# Side-chain replacements in a minibinder against Archease

The target is Archease from Synergistales.

Target sequence: MSWKIIDHEADSGFEAHGDTLDELFTESAAAFLFLCSGKSMASLQEEGLGTEFISLKATDLEELVVSWLNEILFLAETRLFFFVPSVVKVRTSPLSLYAEGLAAPCGTGALPVKAATYSGLAVQNVPAPYLRMIVDM

Starting binder sequence: DREFRREFRRLLRYLERRARRFIRRSKNEREFEYFEKFVRRKFEEFRERYSGFSGEEEVEFRYLERRFMRFFERFADRRQ

This is the structural model for those sequences.
Amino acid sequence: MSWKIIDHEADSGFEAHGDTLDELFTESAAAFLFLCSGKSMASLQEEGLGTEFISLKATDLEELVVSWLNEILFLAETRLFFFVPSVVKVRTSPLSLYAEGLAAPCGTGALPVKAATYSGLAVQNVPAPYLRMIVDM
Amino acid sequence: DREFRREFRRLLRYLERRARRFIRRSKNEREFEYFEKFVRRKFEEFRERYSGFSGEEEVEFRYLERRFMRFFERFADRRQ
């Protein structure tokens, strides 16, 4: 499992790999949080306070990942913490996500990330879990 | 009830900001469908959190929710 940043002119994005959808969605959050904060998952975990939960449903994998990252963004913008996942579970019948994580404080300034979108989006489980996304910055 | 109004206004301002950013950038039908679902989910989550609404608060909530959704639908129609 891994992630890396990809550059695209005025916007940035990322690629992520996992052995399972659970790992893929965990890595997607790590990449997205790095774009938001400039910090690694490990650094954010050390800053974590209190436990938070996310529960989502979707009709397909694309909607699920976009919803997942936009929920993380929503919490940062409205509750002023980064949701740092410690457990992520993805189910496929019906397609859903449940996550537990820590709340790492974030500042009140505007975030560099504006949205997770369908732009440049590729997400798959087969032949191996993979995600690529261009993030609206 | 003062906390309700404060938190509801904060949600409306946030959703309005997100709607403006969305309309300026995203144009395909799937992204409009997703954003509408996102907005409806946030209103429903708020309603669940503040389950002790007074009758007046419920009327206000429904009115503002409907007003927001009509505003968004007009933008969606105009993108055609």

All structures here are computed, so every effect on binding is a prediction, not a measurement.

## 1. K37R and K42N

With K37R and K42N in helix 2, how would the binder fare against the parent sequence?

Result: Likely worse. Lys37 pairs with the target's Glu63, while Lys42 pairs with its Glu71 and rests on its Phe74. Neither replacement holds a steady contact, and the binder docks differently.

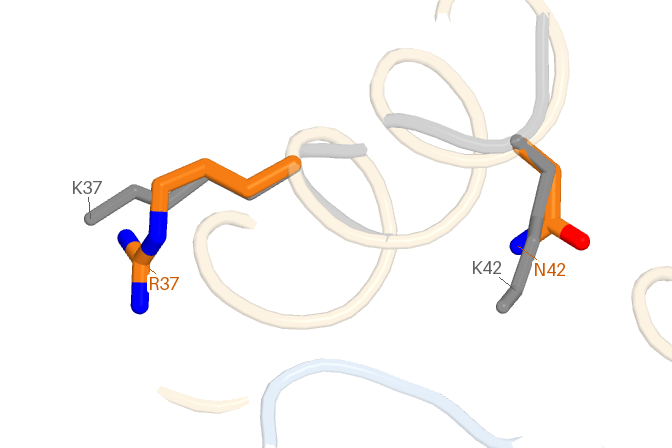
K42N and K37R with the old binder laid onto the new pose, old side chains gray and new ones orange, and no target residue (blue elsewhere) near enough to draw. The close-ups each come from a single predicted structure, whose polar contacts are dashed; the text follows the consensus of the predictions, so the two can differ.

## 2. R18L

Which way does predicted binding move with R18L in helix 1?

Result: Downward. Arg18 hydrogen-bonds to the target's Asn70; leucine cannot, and touches its Ala115 instead. The binder's Phe22 and Phe38 gain packing, apparently too little to compensate.

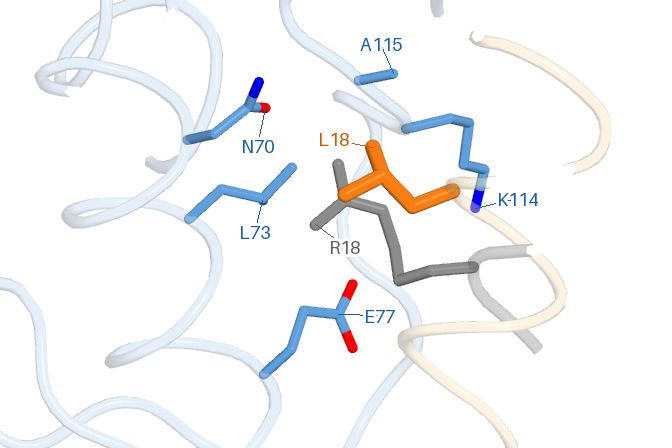
R18L beside target Asn70 and Ala115.

## 3. K37E

Is predicted binding lower or higher after K37E?

Result: Much lower, with no reliable pose. Glutamate puts a negative charge where lysine paired with the target's Glu63, probably turning attraction into repulsion.

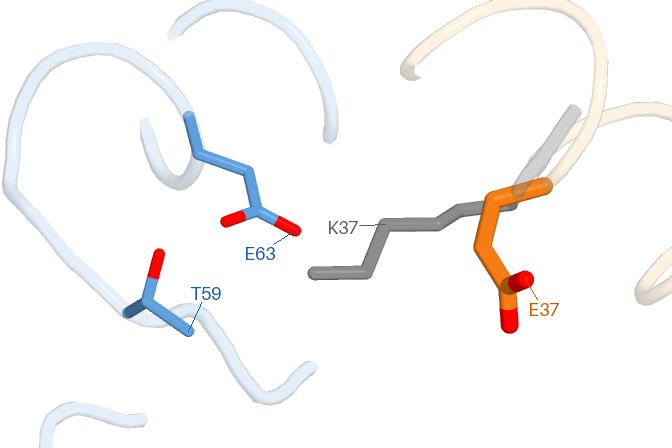
K37E beside target Thr59 and Glu63.

## 4. Y14F and K42N

Do Y14F and K42N improve predicted binding?

Result: No, a large regression, and the docking is uncertain. In helix 1, Tyr14 lies against the target's Phe74, Glu77 and Thr78. Phenylalanine keeps the ring, whereas Asn42 lacks the charge to pair with target Glu71, making K42N the likelier, though unproven, cause.

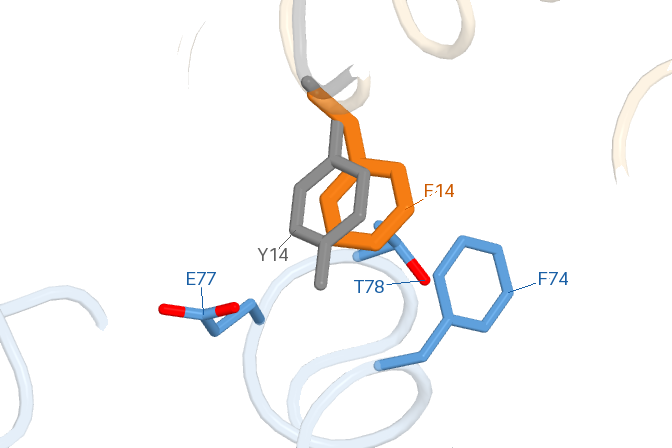
Y14F, laid onto the earlier pose, beside target Phe74, Glu77 and Thr78.

## 5. K42W

How would a binder carrying K42W compare with the parent sequence?

Result: Likely far worse, with no dependable pose. Lysine offers a charged tip to the target's Glu71 and a hydrocarbon stem to its Phe74. Bulky, neutral tryptophan could supply only the packing, which suggests the charge matters.

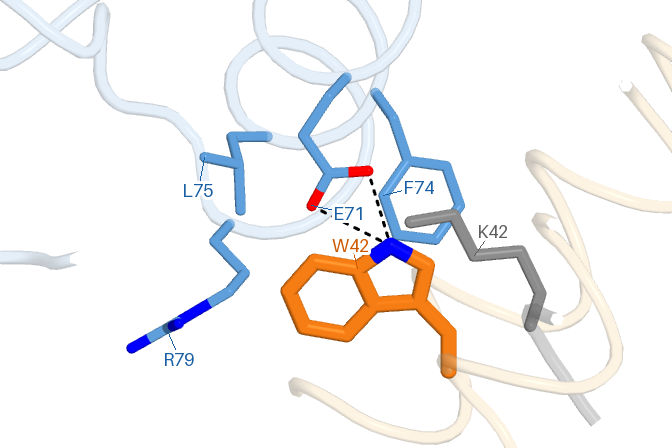
K42W beside target Glu71 and Phe74.

## 6. Y14K

Where does Y14K take predicted binding?

Result: Sharply downward, and the binder cannot be placed confidently. Lysine might seem to suit the target's Glu77, but a flexible, charged chain probably cannot cover its Phe74 as a ring does.

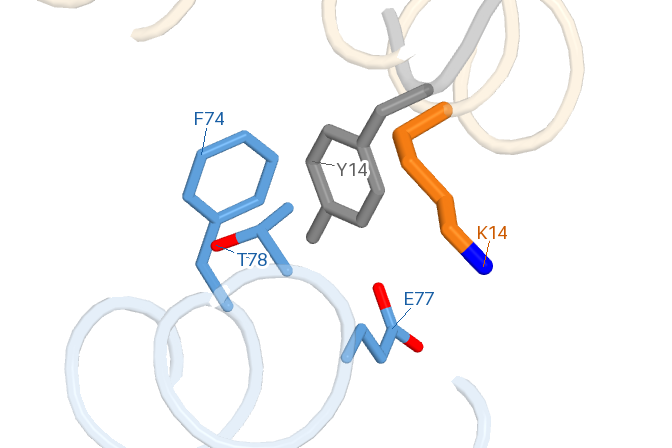
Y14K beside target Phe74, Glu77 and Thr78.

## 7. R21K and K37N

After R21K and K37N, is predicted binding lower or higher?

Result: Much lower, without a trustworthy pose. Arg21, in helix 1, leans on the target's Lys114, and lysine preserves its charge. Asn37 cannot form the salt bridge to target Glu63, a plausible cause that this pairing does not isolate.

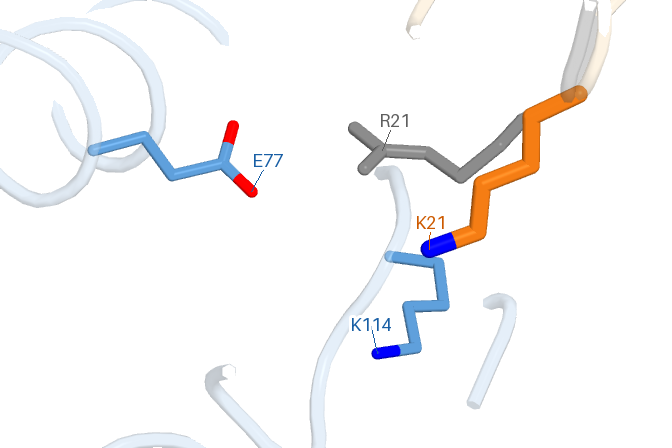
R21K, laid onto the earlier pose, beside target Glu77 and Lys114.

## 8. L11F and R30Y

Is the variant with L11F and R30Y a predicted improvement?

Result: No, a large regression, with no clear docking. Leu11, in helix 1, touches the target's Phe74; Arg30, in helix 2, pairs with its Asp60 and lies against its Tyr118. Added bulk at 11 or lost charge at 30 could be responsible.

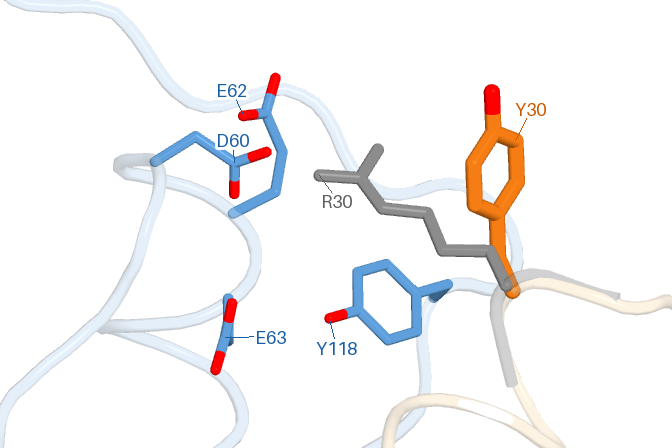
R30Y, laid onto the earlier pose, beside target Asp60, Glu62, Glu63 and Tyr118.

## 9. R30F

How would the binder fare with R30F alone?

Result: Likely far worse than the parent sequence, again lacking a reliable pose. A ring could pack against the target's Tyr118 but cannot pair with its Asp60. This acidic patch appears to need a positive partner.

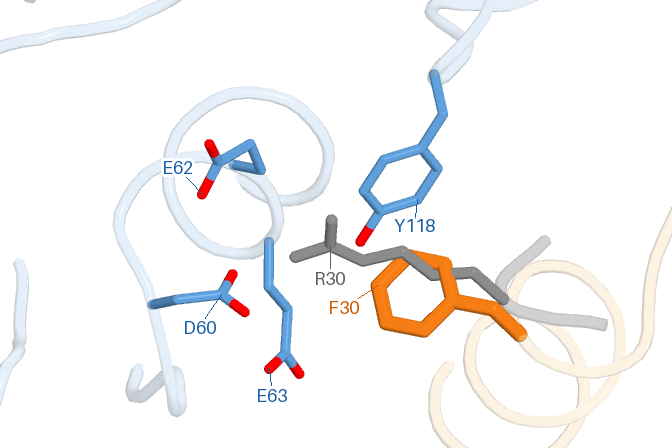
R30F beside target Asp60, Glu62, Glu63 and Tyr118.

## 10. Y63R

Which direction does predicted binding take with Y63R in helix 3?

Result: Upward. Neither tyrosine nor arginine steadily touches the target, so the contacts do not explain the gain. This variant becomes the parent sequence.

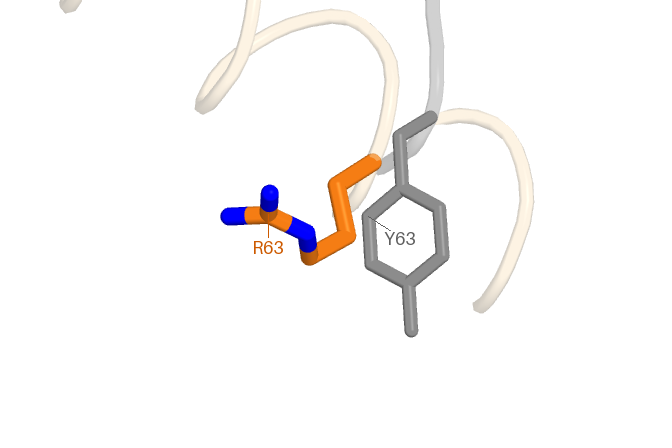
Y63R, with no target residue near enough to draw.

## 11. Y14F, R41Y and K42N

Is predicted binding lower or higher after Y14F, R41Y and K42N?

Result: Lower. Binder positions 41 and 42 lose their salt bridges to the target's Glu71, and the pose changes. Phe14 moves to target Val66 and Tyr118, Tyr41 reaches target Lys114, Ala115 and Asp136, and Asn42 finds no steady partner. The lost charges may have anchored the original orientation.

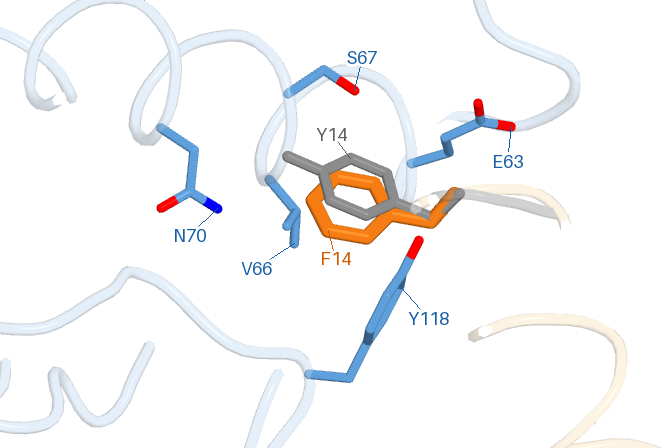
Y14F, with the old binder laid onto the new pose, beside target Val66 and Tyr118.

## 12. Y34F

Does Y34F in helix 2 improve predicted binding?

Result: Yes, an improvement. Removing the hydroxyl costs a hydrogen bond to the target's Asn70, but the ring stays against its Val66, Ser67 and Tyr118 and also meets its Glu63. The binder's Phe38 now packs against target Asn70 and Phe74, so close fit seems to outweigh that bond. Y34F joins the parent sequence.

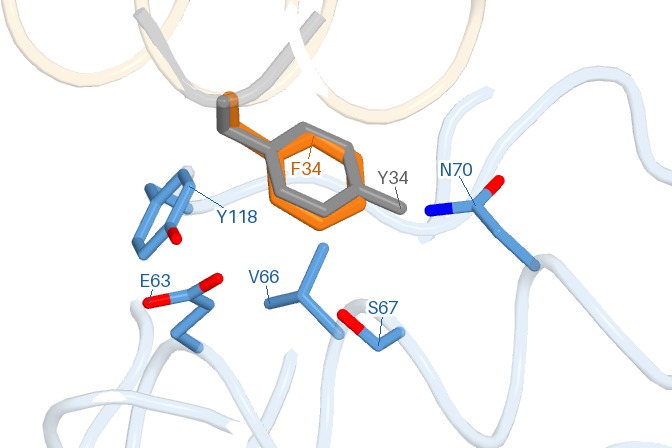
Y34F beside target Glu63, Val66, Ser67, Asn70 and Tyr118.

## 13. Y14F and R25K

With Y14F and R25K in helix 1, how would the binder compare with the parent sequence?

Result: Likely better. Phe14 keeps tyrosine's contacts and adds the target's hydrophobic Leu73. Lys25 retains the salt bridge to target Asp136, and the binder's Arg10 reaches target Leu80. Neither replacement can be credited alone, and both carry forward.

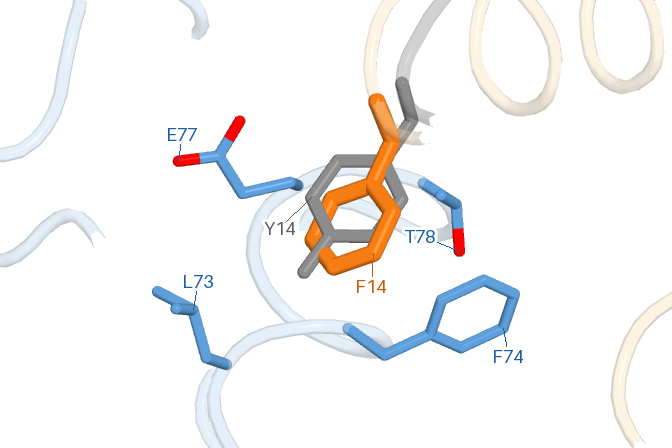
Y14F beside target Leu73, Phe74, Glu77 and Thr78.

## 14. E7I, R18L and K37R

Which way does predicted binding move with E7I, R18L and K37R?

Result: Steeply downward. Ile7, like the glutamate before it in helix 1, only grazes the target, and Arg37 keeps the bridge to target Glu63. Leu18 loses the hydrogen bond to target Asn70. Despite some new contacts elsewhere, the binder's Arg30 loses its packing on target Tyr118, and its Glu31 a hydrogen bond to that residue's backbone. R18L, unfavorable alone, probably contributes.

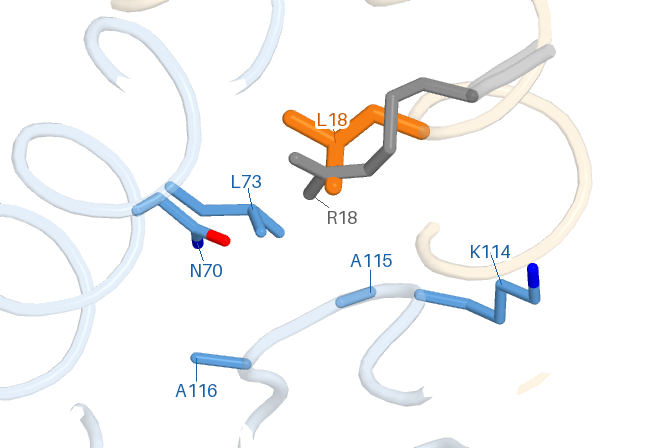
R18L beside target Asn70, Leu73 and Ala115.

## 15. L11A, R13V and E29Q

Do L11A, R13V and E29Q leave predicted binding lower or higher?

Result: Higher. Ala11 still touches the target's Phe74, which the binder's Leu15 and Phe46 now reach too, perhaps because alanine leaves room. The binder's Arg49 also no longer sits near the like-charged target Arg79. Positions 13 and 29 make no steady target contact before or after. All three replacements enter the parent sequence, their separate effects unknown.

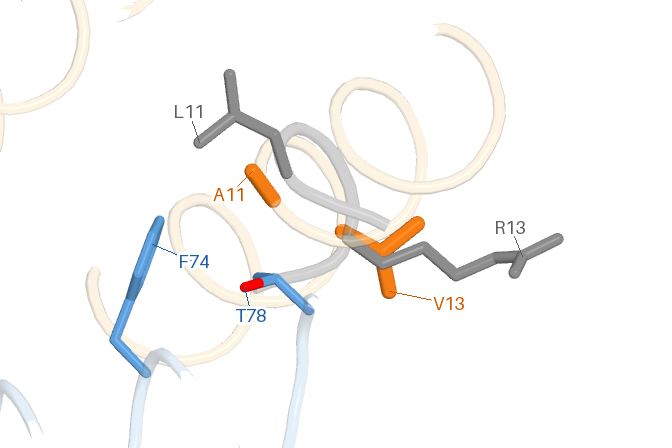
L11A and R13V, with target Phe74 and Thr78.

## 16. R41H

Does R41H in helix 2 represent a predicted improvement?

Result: No; it is about level with the parent sequence, which stays unchanged. Arg41 by now only brushes the target's Leu56, so little seems lost when histidine makes no steady contact.

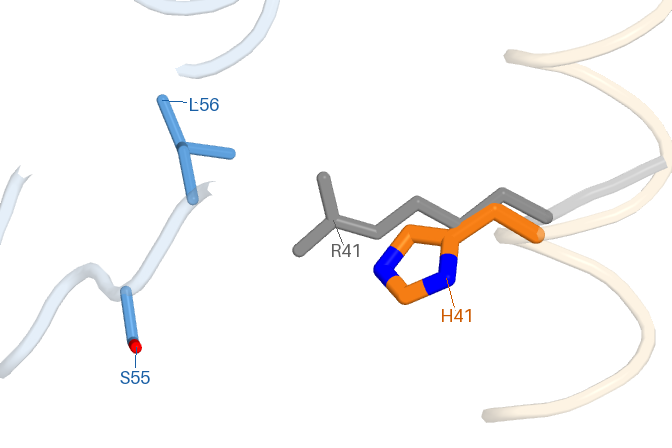
R41H beside target Ser55 and Leu56.

## 17. R30W and K37F

How would the binder fare carrying R30W and K37F?

Result: Likely far worse than the parent sequence. Trp30 still lies against the target's Tyr118, but the salt bridges to its Asp60 and Glu63 vanish, and Phe37 finds no steady partner. Rings again seem poor substitutes for positive charge here.

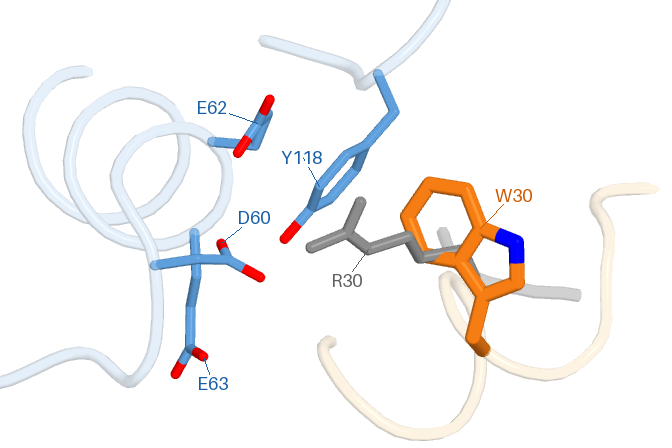
R30W beside target Asp60, Glu62, Glu63 and Tyr118.

## 18. R21H, N28A and F38Y

In which direction do R21H, N28A and F38Y send predicted binding?

Result: Far downward. Arg21 has by now formed a salt bridge to the target's Asp136 and a hydrogen bond to its Met137 backbone; histidine loses both, though it hydrogen-bonds to Asp136. Tyr38, in helix 2, only skims target Asn70 and Phe74, where phenylalanine packed, and the binder's Leu15 loses Phe74 too. Loop position 28 makes no steady contact either way. Either loosened patch could explain the drop.

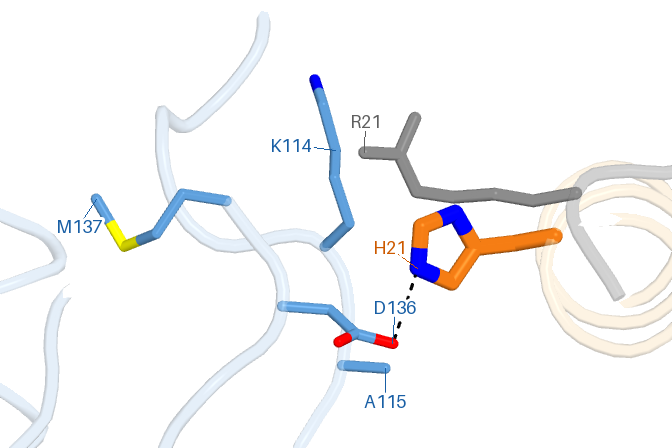
R21H beside target Lys114, Ala115, Asp136 and Met137.

## What the target wants from a binder

The best design is variant 15, carrying L11A, R13V, Y14F, R25K, E29Q, Y34F and Y63R. It is predicted to bind far better than the start, with a confidently modelled interface.

Final binder sequence: DREFRREFRRALVFLERRARRFIRKSKNQREFEFFEKFVRRKFEEFRERYSGFSGEEEVEFRRLERRFMRFFERFADRRQ

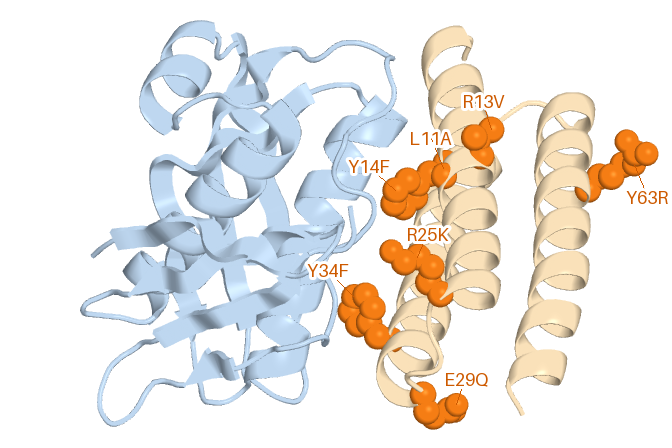
The final complex, with the target pale blue, the binder pale orange and side chains that differ from the start as orange spheres.

The predictions favor a hydrophobic cluster around the target's Phe74, built from the binder's Ala11, Phe14, Leu15, Phe38 and Phe46, with Phe34 covering target Val66 and Tyr118. Position 14 appears to need a ring, and 34 does better without a hydroxyl.

Around this core, they favor positive side chains facing the target's acids: Arg30 to Asp60, Lys37 to Glu63, Lys42 to Glu71, Arg17 to Glu77, Arg21 to Asp136, and Lys25 to Asp11 and Asp136. Hydrogen bonds from Arg18 to target Asn70 and from Glu31 to the target's Tyr118 backbone complete the fit, while position 41 looks tolerant in the final pose.

The predictions argue against removing the positive charge at binder positions 30, 37 or 42, and against lysine at 14 or leucine at 18. Bulk at 11, histidine at 21 and tyrosine at 38 are also suspect, though each was tested only alongside other replacements.